# A minibinder for a DUF2695 domain-containing protein

A phenylalanine on a loop marks this site on a DUF2695 domain-containing protein from Planctomycetota. The starting binder, a 94-residue helical design, gathers side chains from its second and third helices around that ring. All structures and binding changes here are computed, not observed.

Target: MSDPKADARAKLGLSADQFKSLRAFLDGSSFKIKPVCDHSHTRTEEWAGRMGLDMEALVDVLKSMGGACDCKVLAQVTPDKFGW

Starting binder: SRRRMRLLLRLLKRIRKEAKRLVKELGRLLGDKDRLAVVNAELAYGEFDRLYQMHKRAIEKDDFSEEREKQMEDLYKNAKKVVKRIKKLIKKAQ

In silico complex, binder last:
């Protein structure tokens, strides 16, 4: 019997701390100024690149979970989907 | 006021220099040992730098509104918090 949240975590491939970091960056939390979304994954890709992660793989997974762009990643790919 | 915003711009310039130095030092100390911490600091600096440049350019164009002053005050407060966090990370890494 699969656990949907465990399956989602496995697909995501990020630790809880990495995911929290991504969300904080997308949300502009350090300076409390929400970035304007350009309807792409520009900020997600910047984050992934600095982390040394596969950008395309991460973007594809996020898209599959409803994250069609940076703002949709924040809105749709939420911690509750992963049990976080 | 114009006087206060010019003071804020000097304070922001000074703390930006400090933040840049601290992020470089953190990267040197941690490297791949804690890539997440280094990346978080680098990204925070990048966001700060963009906001600093935005206010600097606005001041150069004579934009001294009360809204800008408030935004610069908030930026400075948040920049101080970021610097403090990075200093703690550096101390822990040494």
């Amino acid at each position: 019997m699969s656990d949907p949240k465990a399956d989602a975590r496995a697909k995501l491939g990020l630790s809880a701390d990495q995911f929290k970091s991504l969300r904080a960056f997308l949300d502009g939390s350090s300076f409390k100024i929400k970035p304007v979304c350009d309807h792409s994954h520009t900020r997600t890709e910047e984050w992934a690149g600095r982390m040394g992660l596969d950008m395309e793989a991460l973007v594809d997974v996020l898209k599959s979970m409803g994250g069609a762009c940076d703002c949709k990643v924040l809105a749709q790919v939420t911690p509750d989907k992963f049990g976080w | 006021s114009r006087r206060r915003m010019r003071l804020l711009l000097r304070l922001l310039k000074r703390i930006r220099k400090e933040a840049k130095r601290l992020v470089k030092e953190l990267g040197r100390l941690l490297g791949d040992k804690d890539r997440l911490a280094v990346v978080n600091a680098e990204l925070a600096y990048g966001e700060f730098d963009r906001l600093y440049q935005m206010h600097k350019r606005a001041i150069e164009k004579d934009d001294f509104s009360e809204e800008r002053e408030k935004q610069m005050e908030d930026l400075y407060k948040n920049a101080k918090k970021v610097v403090k966090r990075i200093k703690k990370l550096i101390k822990k890494a040494q």

The phenylalanine is target F31. Binder helix 2 also runs across the target's helices, meeting hydrophobic F25, W47 and M51 and charged R43, E46 and R50.

## Variant 1: R35K/R50S

Hypothetically, would R35K/R50S weaken or strengthen binding?

Prediction: Weaken it. On binder helix 2, K35 keeps arginine's backbone hydrogen bond to target M51 but loses the one to target R50. Binder S50 no longer sets a positive charge beside target R43, but makes no steady contact. This pair alone cannot show which replacement is responsible.

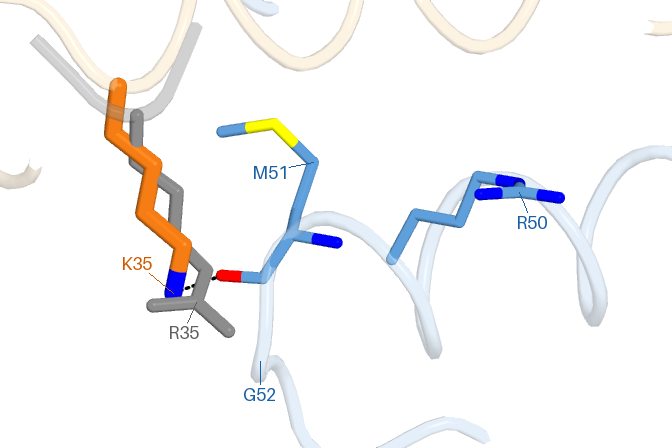
R35K beside target R50, M51 and G52, with the old side chain gray, the new one orange and target residues blue. Here and below, any dashes link polar atoms that lie close in one sampled model; the text follows the consensus of the predictions, so the two can differ.

## Variant 2: L51F

Is L51F an upgrade?

Prediction: No, more of a sidegrade. Leucine and phenylalanine at this helix 2 position both rest against target F31 and I33, suggesting that either hydrophobic shape serves. Binder R50 gains a salt bridge to target E46, without evident benefit.

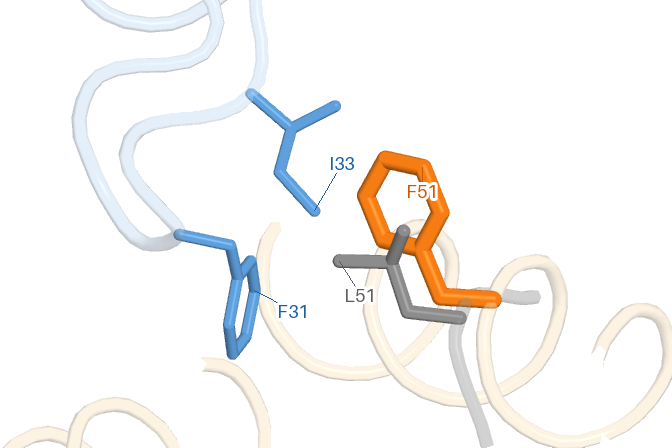
L51F with target F31 and I33.

## Variant 3: A19L

Following A19L, how does binding compare with the best design so far?

Prediction: It is stronger, and L19 carries forward. Neither side chain at this helix 1 position has a steady target contact, so the interface does not explain the gain. Leucine may improve the binder's internal packing.

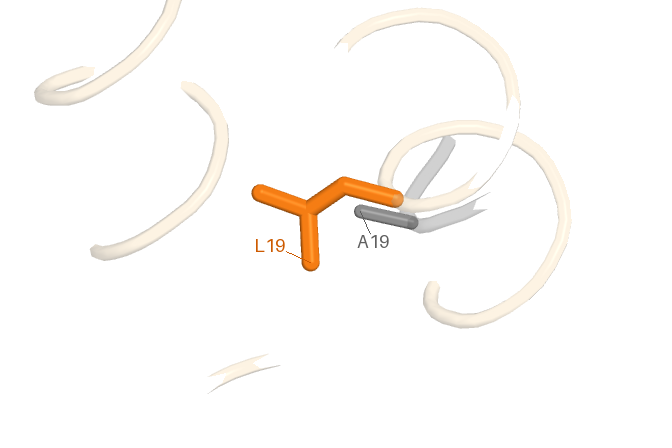
A19L, with no target residue close enough to draw.

## Variant 4: E42D/F48W

What is the binding outcome of E42D/F48W?

Prediction: A large reduction. On helix 2, D42 retains the salt bridge to target R50, and W48 reaches target I33 as well as F31. However, binder E47 loses touch with target F31, and binder R35 loses a backbone hydrogen bond. The shorter acid or the bulkier ring could be shifting the helix.

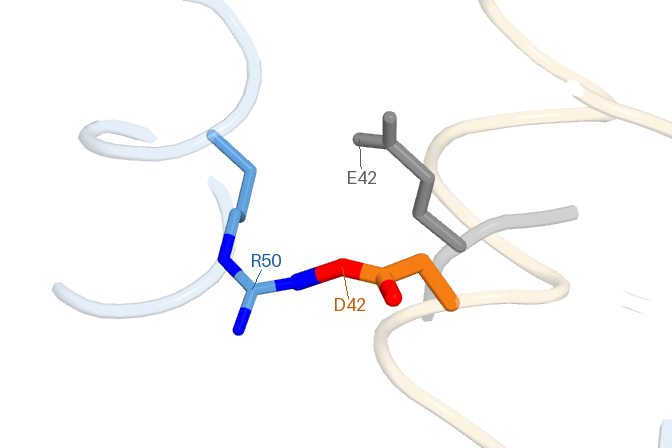
E42D with target R50.

## Variant 5: R50K

Would R50K make the binder better?

Prediction: Probably not; it looks unchanged. Binder K50 still places a positive charge near target R43, and it gives up arginine's salt bridge to target E46. That bridge seems to contribute little.

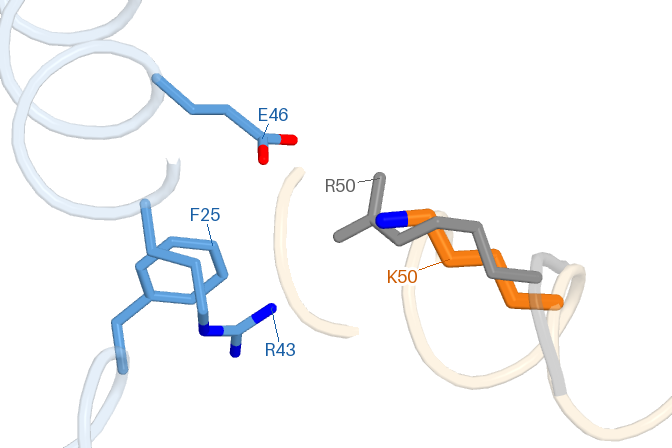
R50K with target F25, R43 and E46.

## Variant 6: E67K

Hypothetically, would E67K make binding worse or better?

Prediction: Neither. This helix 3 position has no steady target contact with either side chain, which probably explains why reversing its charge matters little.

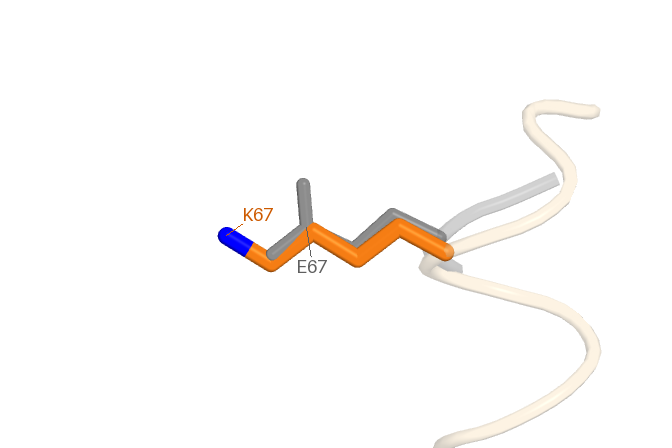
E67K, with no target residue near enough to show.

## Variant 7: L43I

Does L43I count as an upgrade?

Prediction: No, a downgrade. Binder L43, on helix 2, nestles against target F25, E46, W47 and R50, whereas isoleucine touches only F25. Binder E47 also loses its salt bridge to target R43, despite new contacts with the loop. Isoleucine branches closer to the backbone, and that shape apparently fits less well.

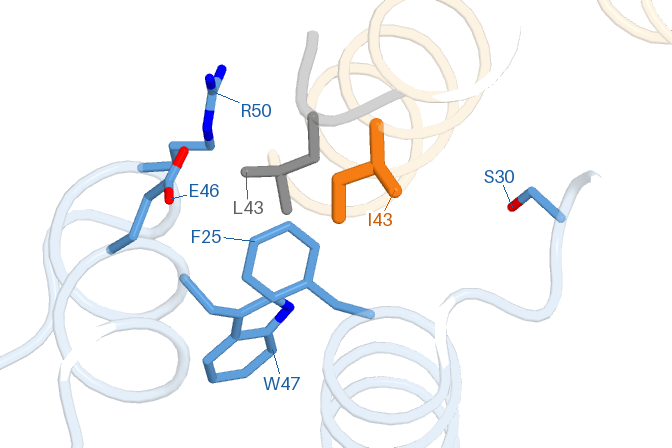
L43I among target F25, S30, E46, W47 and R50.

## Variant 8: E47D

After E47D, how does the binder compare with the best design so far?

Prediction: It binds far better, and D47 joins L19. Both acids at this helix 2 position touch target F31 and form a salt bridge with target R43, so the contacts alone do not explain the jump. Aspartate is one carbon shorter and may hold the bridge with less flexibility to lose.

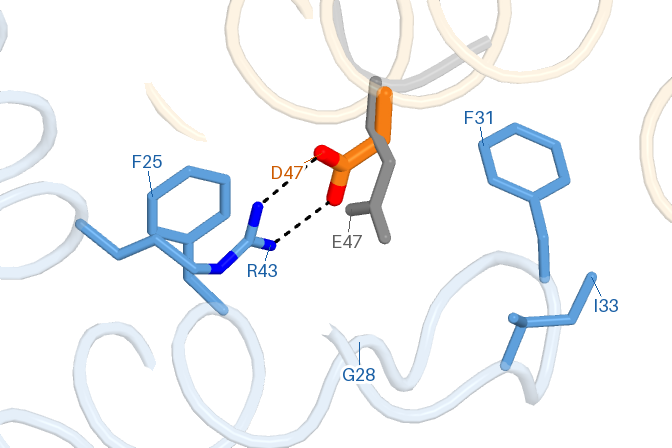
E47D with target F25, G28, F31, I33 and R43.

## Variant 9: L43W

What does L43W do to binding?

Prediction: It reduces it greatly. Leucine's contacts with target F25, E46, W47 and R50 give way to a model too uncertain to interpret. Tryptophan is plausibly too large. Together with the isoleucine result, this suggests that the position needs a particular shape as well as hydrophobicity.

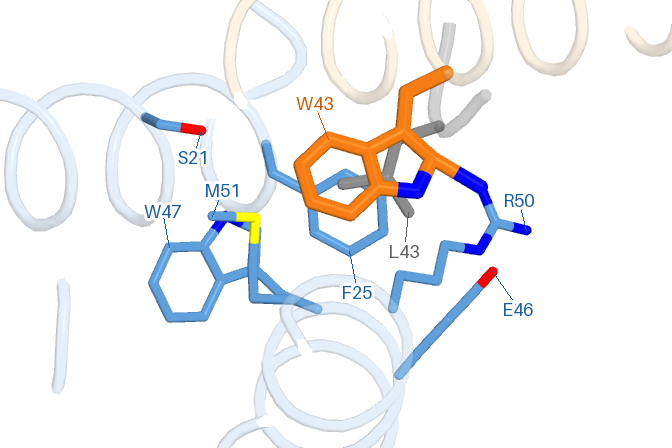
L43W with target S21, F25, E46, W47, R50 and M51.

## Variant 10: D47E/L51R

Would D47E/L51R improve the binder?

Prediction: Probably not; it looks far worse. Binder E47 keeps the bridge to target R43 but comes near the like charge of target E46. Binder R51 touches target I33 and loses F31. Undoing the favorable aspartate probably hurts, and putting a charge against a hydrophobic loop may add to the cost.

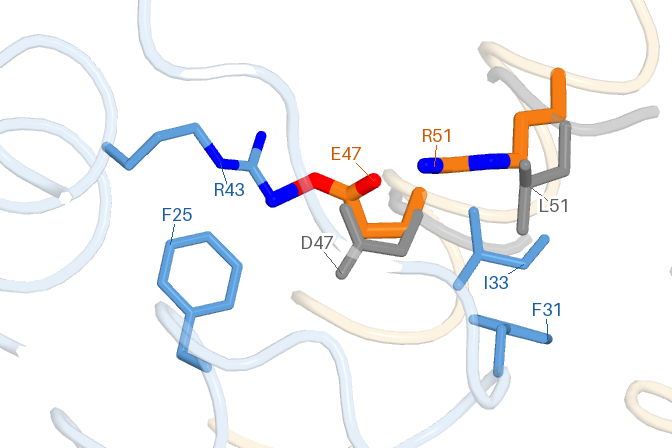
D47E/L51R with target F25, F31, I33 and R43.

## Variant 11: F48V

Hypothetically, would F48V help or hinder binding?

Prediction: Hinder it, by a wide margin. Binder V48 still touches target F31, but a small branched side chain probably covers that ring less fully than phenylalanine does. A new hydrogen bond from binder N78 to the backbone of target S30 does not compensate.

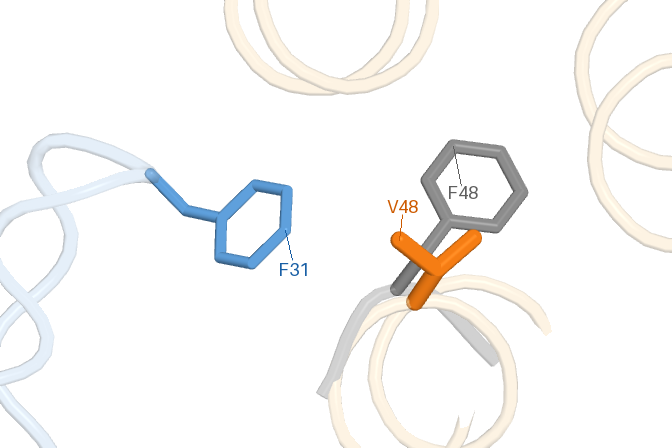
F48V beside target F31.

## Variant 12: R35K

Is R35K on its own an upgrade?

Prediction: No, a sidegrade. Binder K35 trades a hydrogen bond to the backbone of target R50 for packing against target M51. This hints that R50S is the costly half of variant 1, although the surrounding design differs.

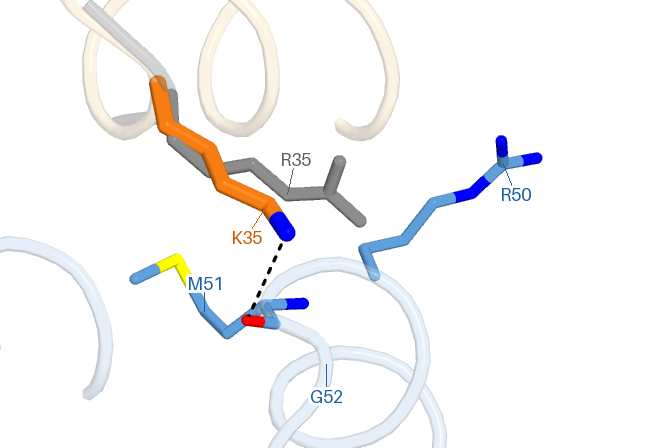
R35K near target R50, M51 and G52.

## Variant 13: E42P

Following E42P, how does binding compare with the best design so far?

Prediction: It is far weaker. Binder P42 touches target R50 but cannot form glutamate's salt bridge. Proline also lacks the backbone NH that a helix uses for hydrogen bonding, so lost charge and a distorted helix 2 may both contribute.

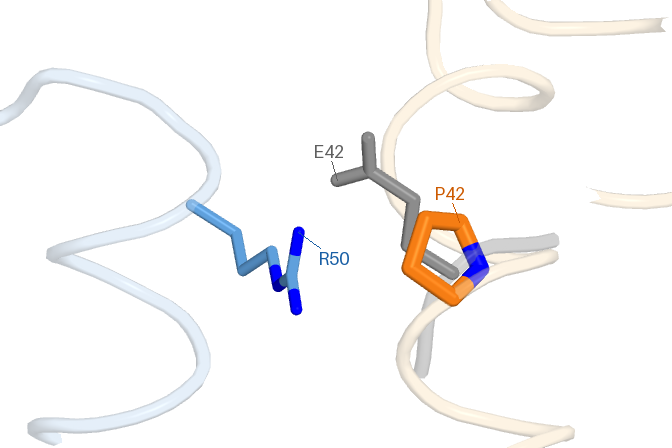
E42P beside target R50.

## Variant 14: F48Y

What is the binding outcome of F48Y?

Prediction: No meaningful shift. Binder Y48 lies against target F31 as phenylalanine does. Set beside the valine result, this suggests that a six-membered aromatic ring suits the position and an added hydroxyl is tolerated.

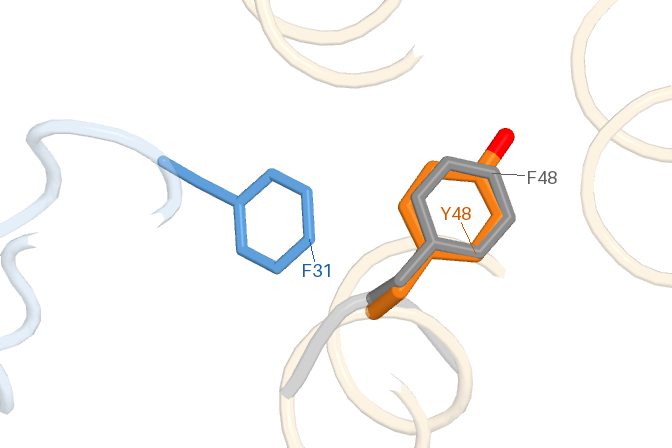
F48Y against target F31.

## Variant 15: E25R/V39A

Would E25R/V39A make the binder better?

Prediction: Probably, yes, and both replacements carry forward. Binder position 25, on helix 1, has no steady target contact before or after. On helix 2, A39 keeps valine's contacts with target R50 and M51, while binder R35 and E42 gain packing against those target residues, M51 and R50 respectively. The smaller alanine may let the helix settle closer, but neither replacement is tested alone.

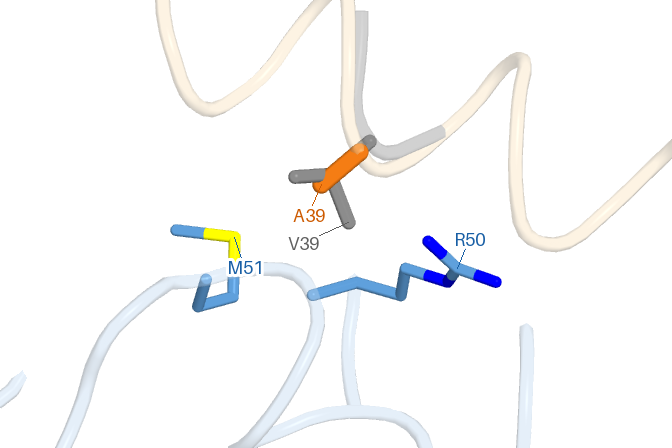
V39A with target R50 and M51.

## Variant 16: R35Y

Hypothetically, would R35Y weaken or strengthen binding?

Prediction: Weaken it. Binder Y35 keeps the packing on target M51 and adds a hydrogen bond to the backbone of target R50, but binder A39 loses contact with that arginine. A rigid ring may fit this edge less easily than flexible arginine or lysine.

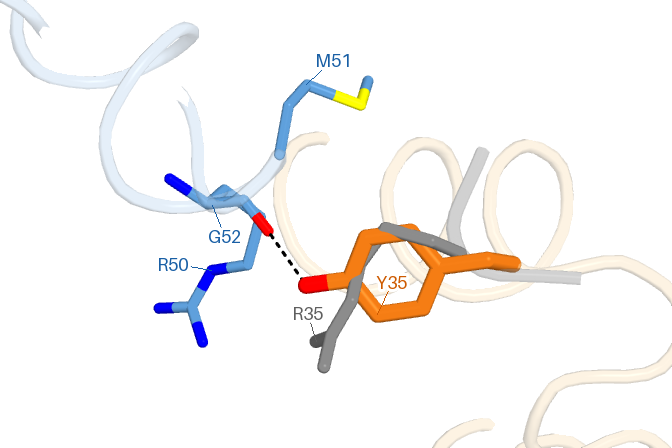
R35Y with target R50, M51 and G52.

## Variant 17: D47E

Is D47E by itself an upgrade?

Prediction: No, a downgrade. Binder E47 retains target F31 and the bridge to target R43 but loses contact with target F25, and binder R35 comes away from target M51. As in variant 8, the shorter acid appears to fit better.

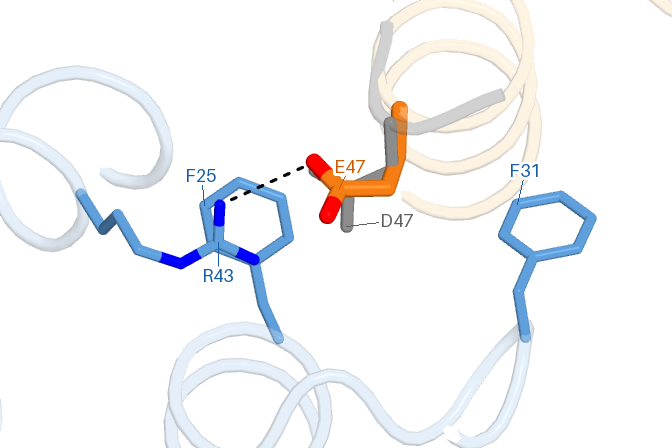
D47E with target F25, F31 and R43.

## The overall best design

Variant 15 is the best, carrying A19L/E25R/V39A/E47D. It is predicted to bind far better than the starting design, with a confidently modelled interface.

Final binder: SRRRMRLLLRLLKRIRKELKRLVKRLGRLLGDKDRLAVANAELAYGDFDRLYQMHKRAIEKDDFSEEREKQMEDLYKNAKKVVKRIKKLIKKAQ

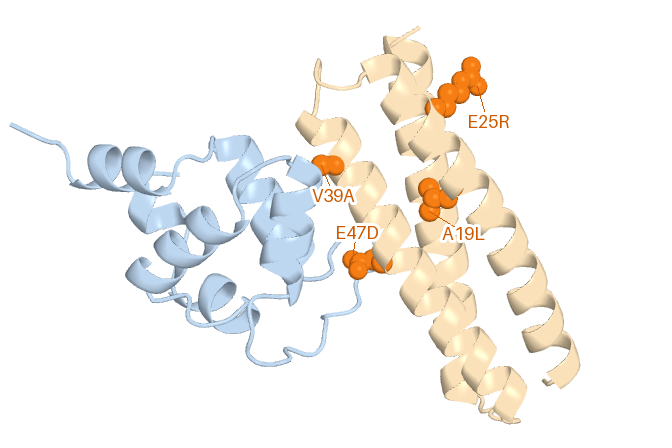
The final complex, with the target pale blue, the binder pale orange and side chains that differ from the start as orange spheres.

## What this target wants

The predictions favor a hydrophobic cradle for target F31, with phenylalanine or tyrosine at binder position 48 and leucine or phenylalanine at 51. Binder L75, N78 and V82 complete it, though they are never varied. Along helix 2, the predictions favor leucine at 43 against target F25 and W47, aspartate at 47 opposite target R43, and glutamate at 42 opposite target R50. Arginine or lysine serves at binder positions 35 and 50. Away from the interface, binder L19 helps, while A39 and R25 are supported only as a pair.

The replacements to avoid, on these predictions, are isoleucine or tryptophan at binder position 43, valine at 48, proline at 42, tyrosine at 35 and the longer acid at 47. R35K/R50S, E42D/F48W and D47E/L51R also fare poorly as pairs.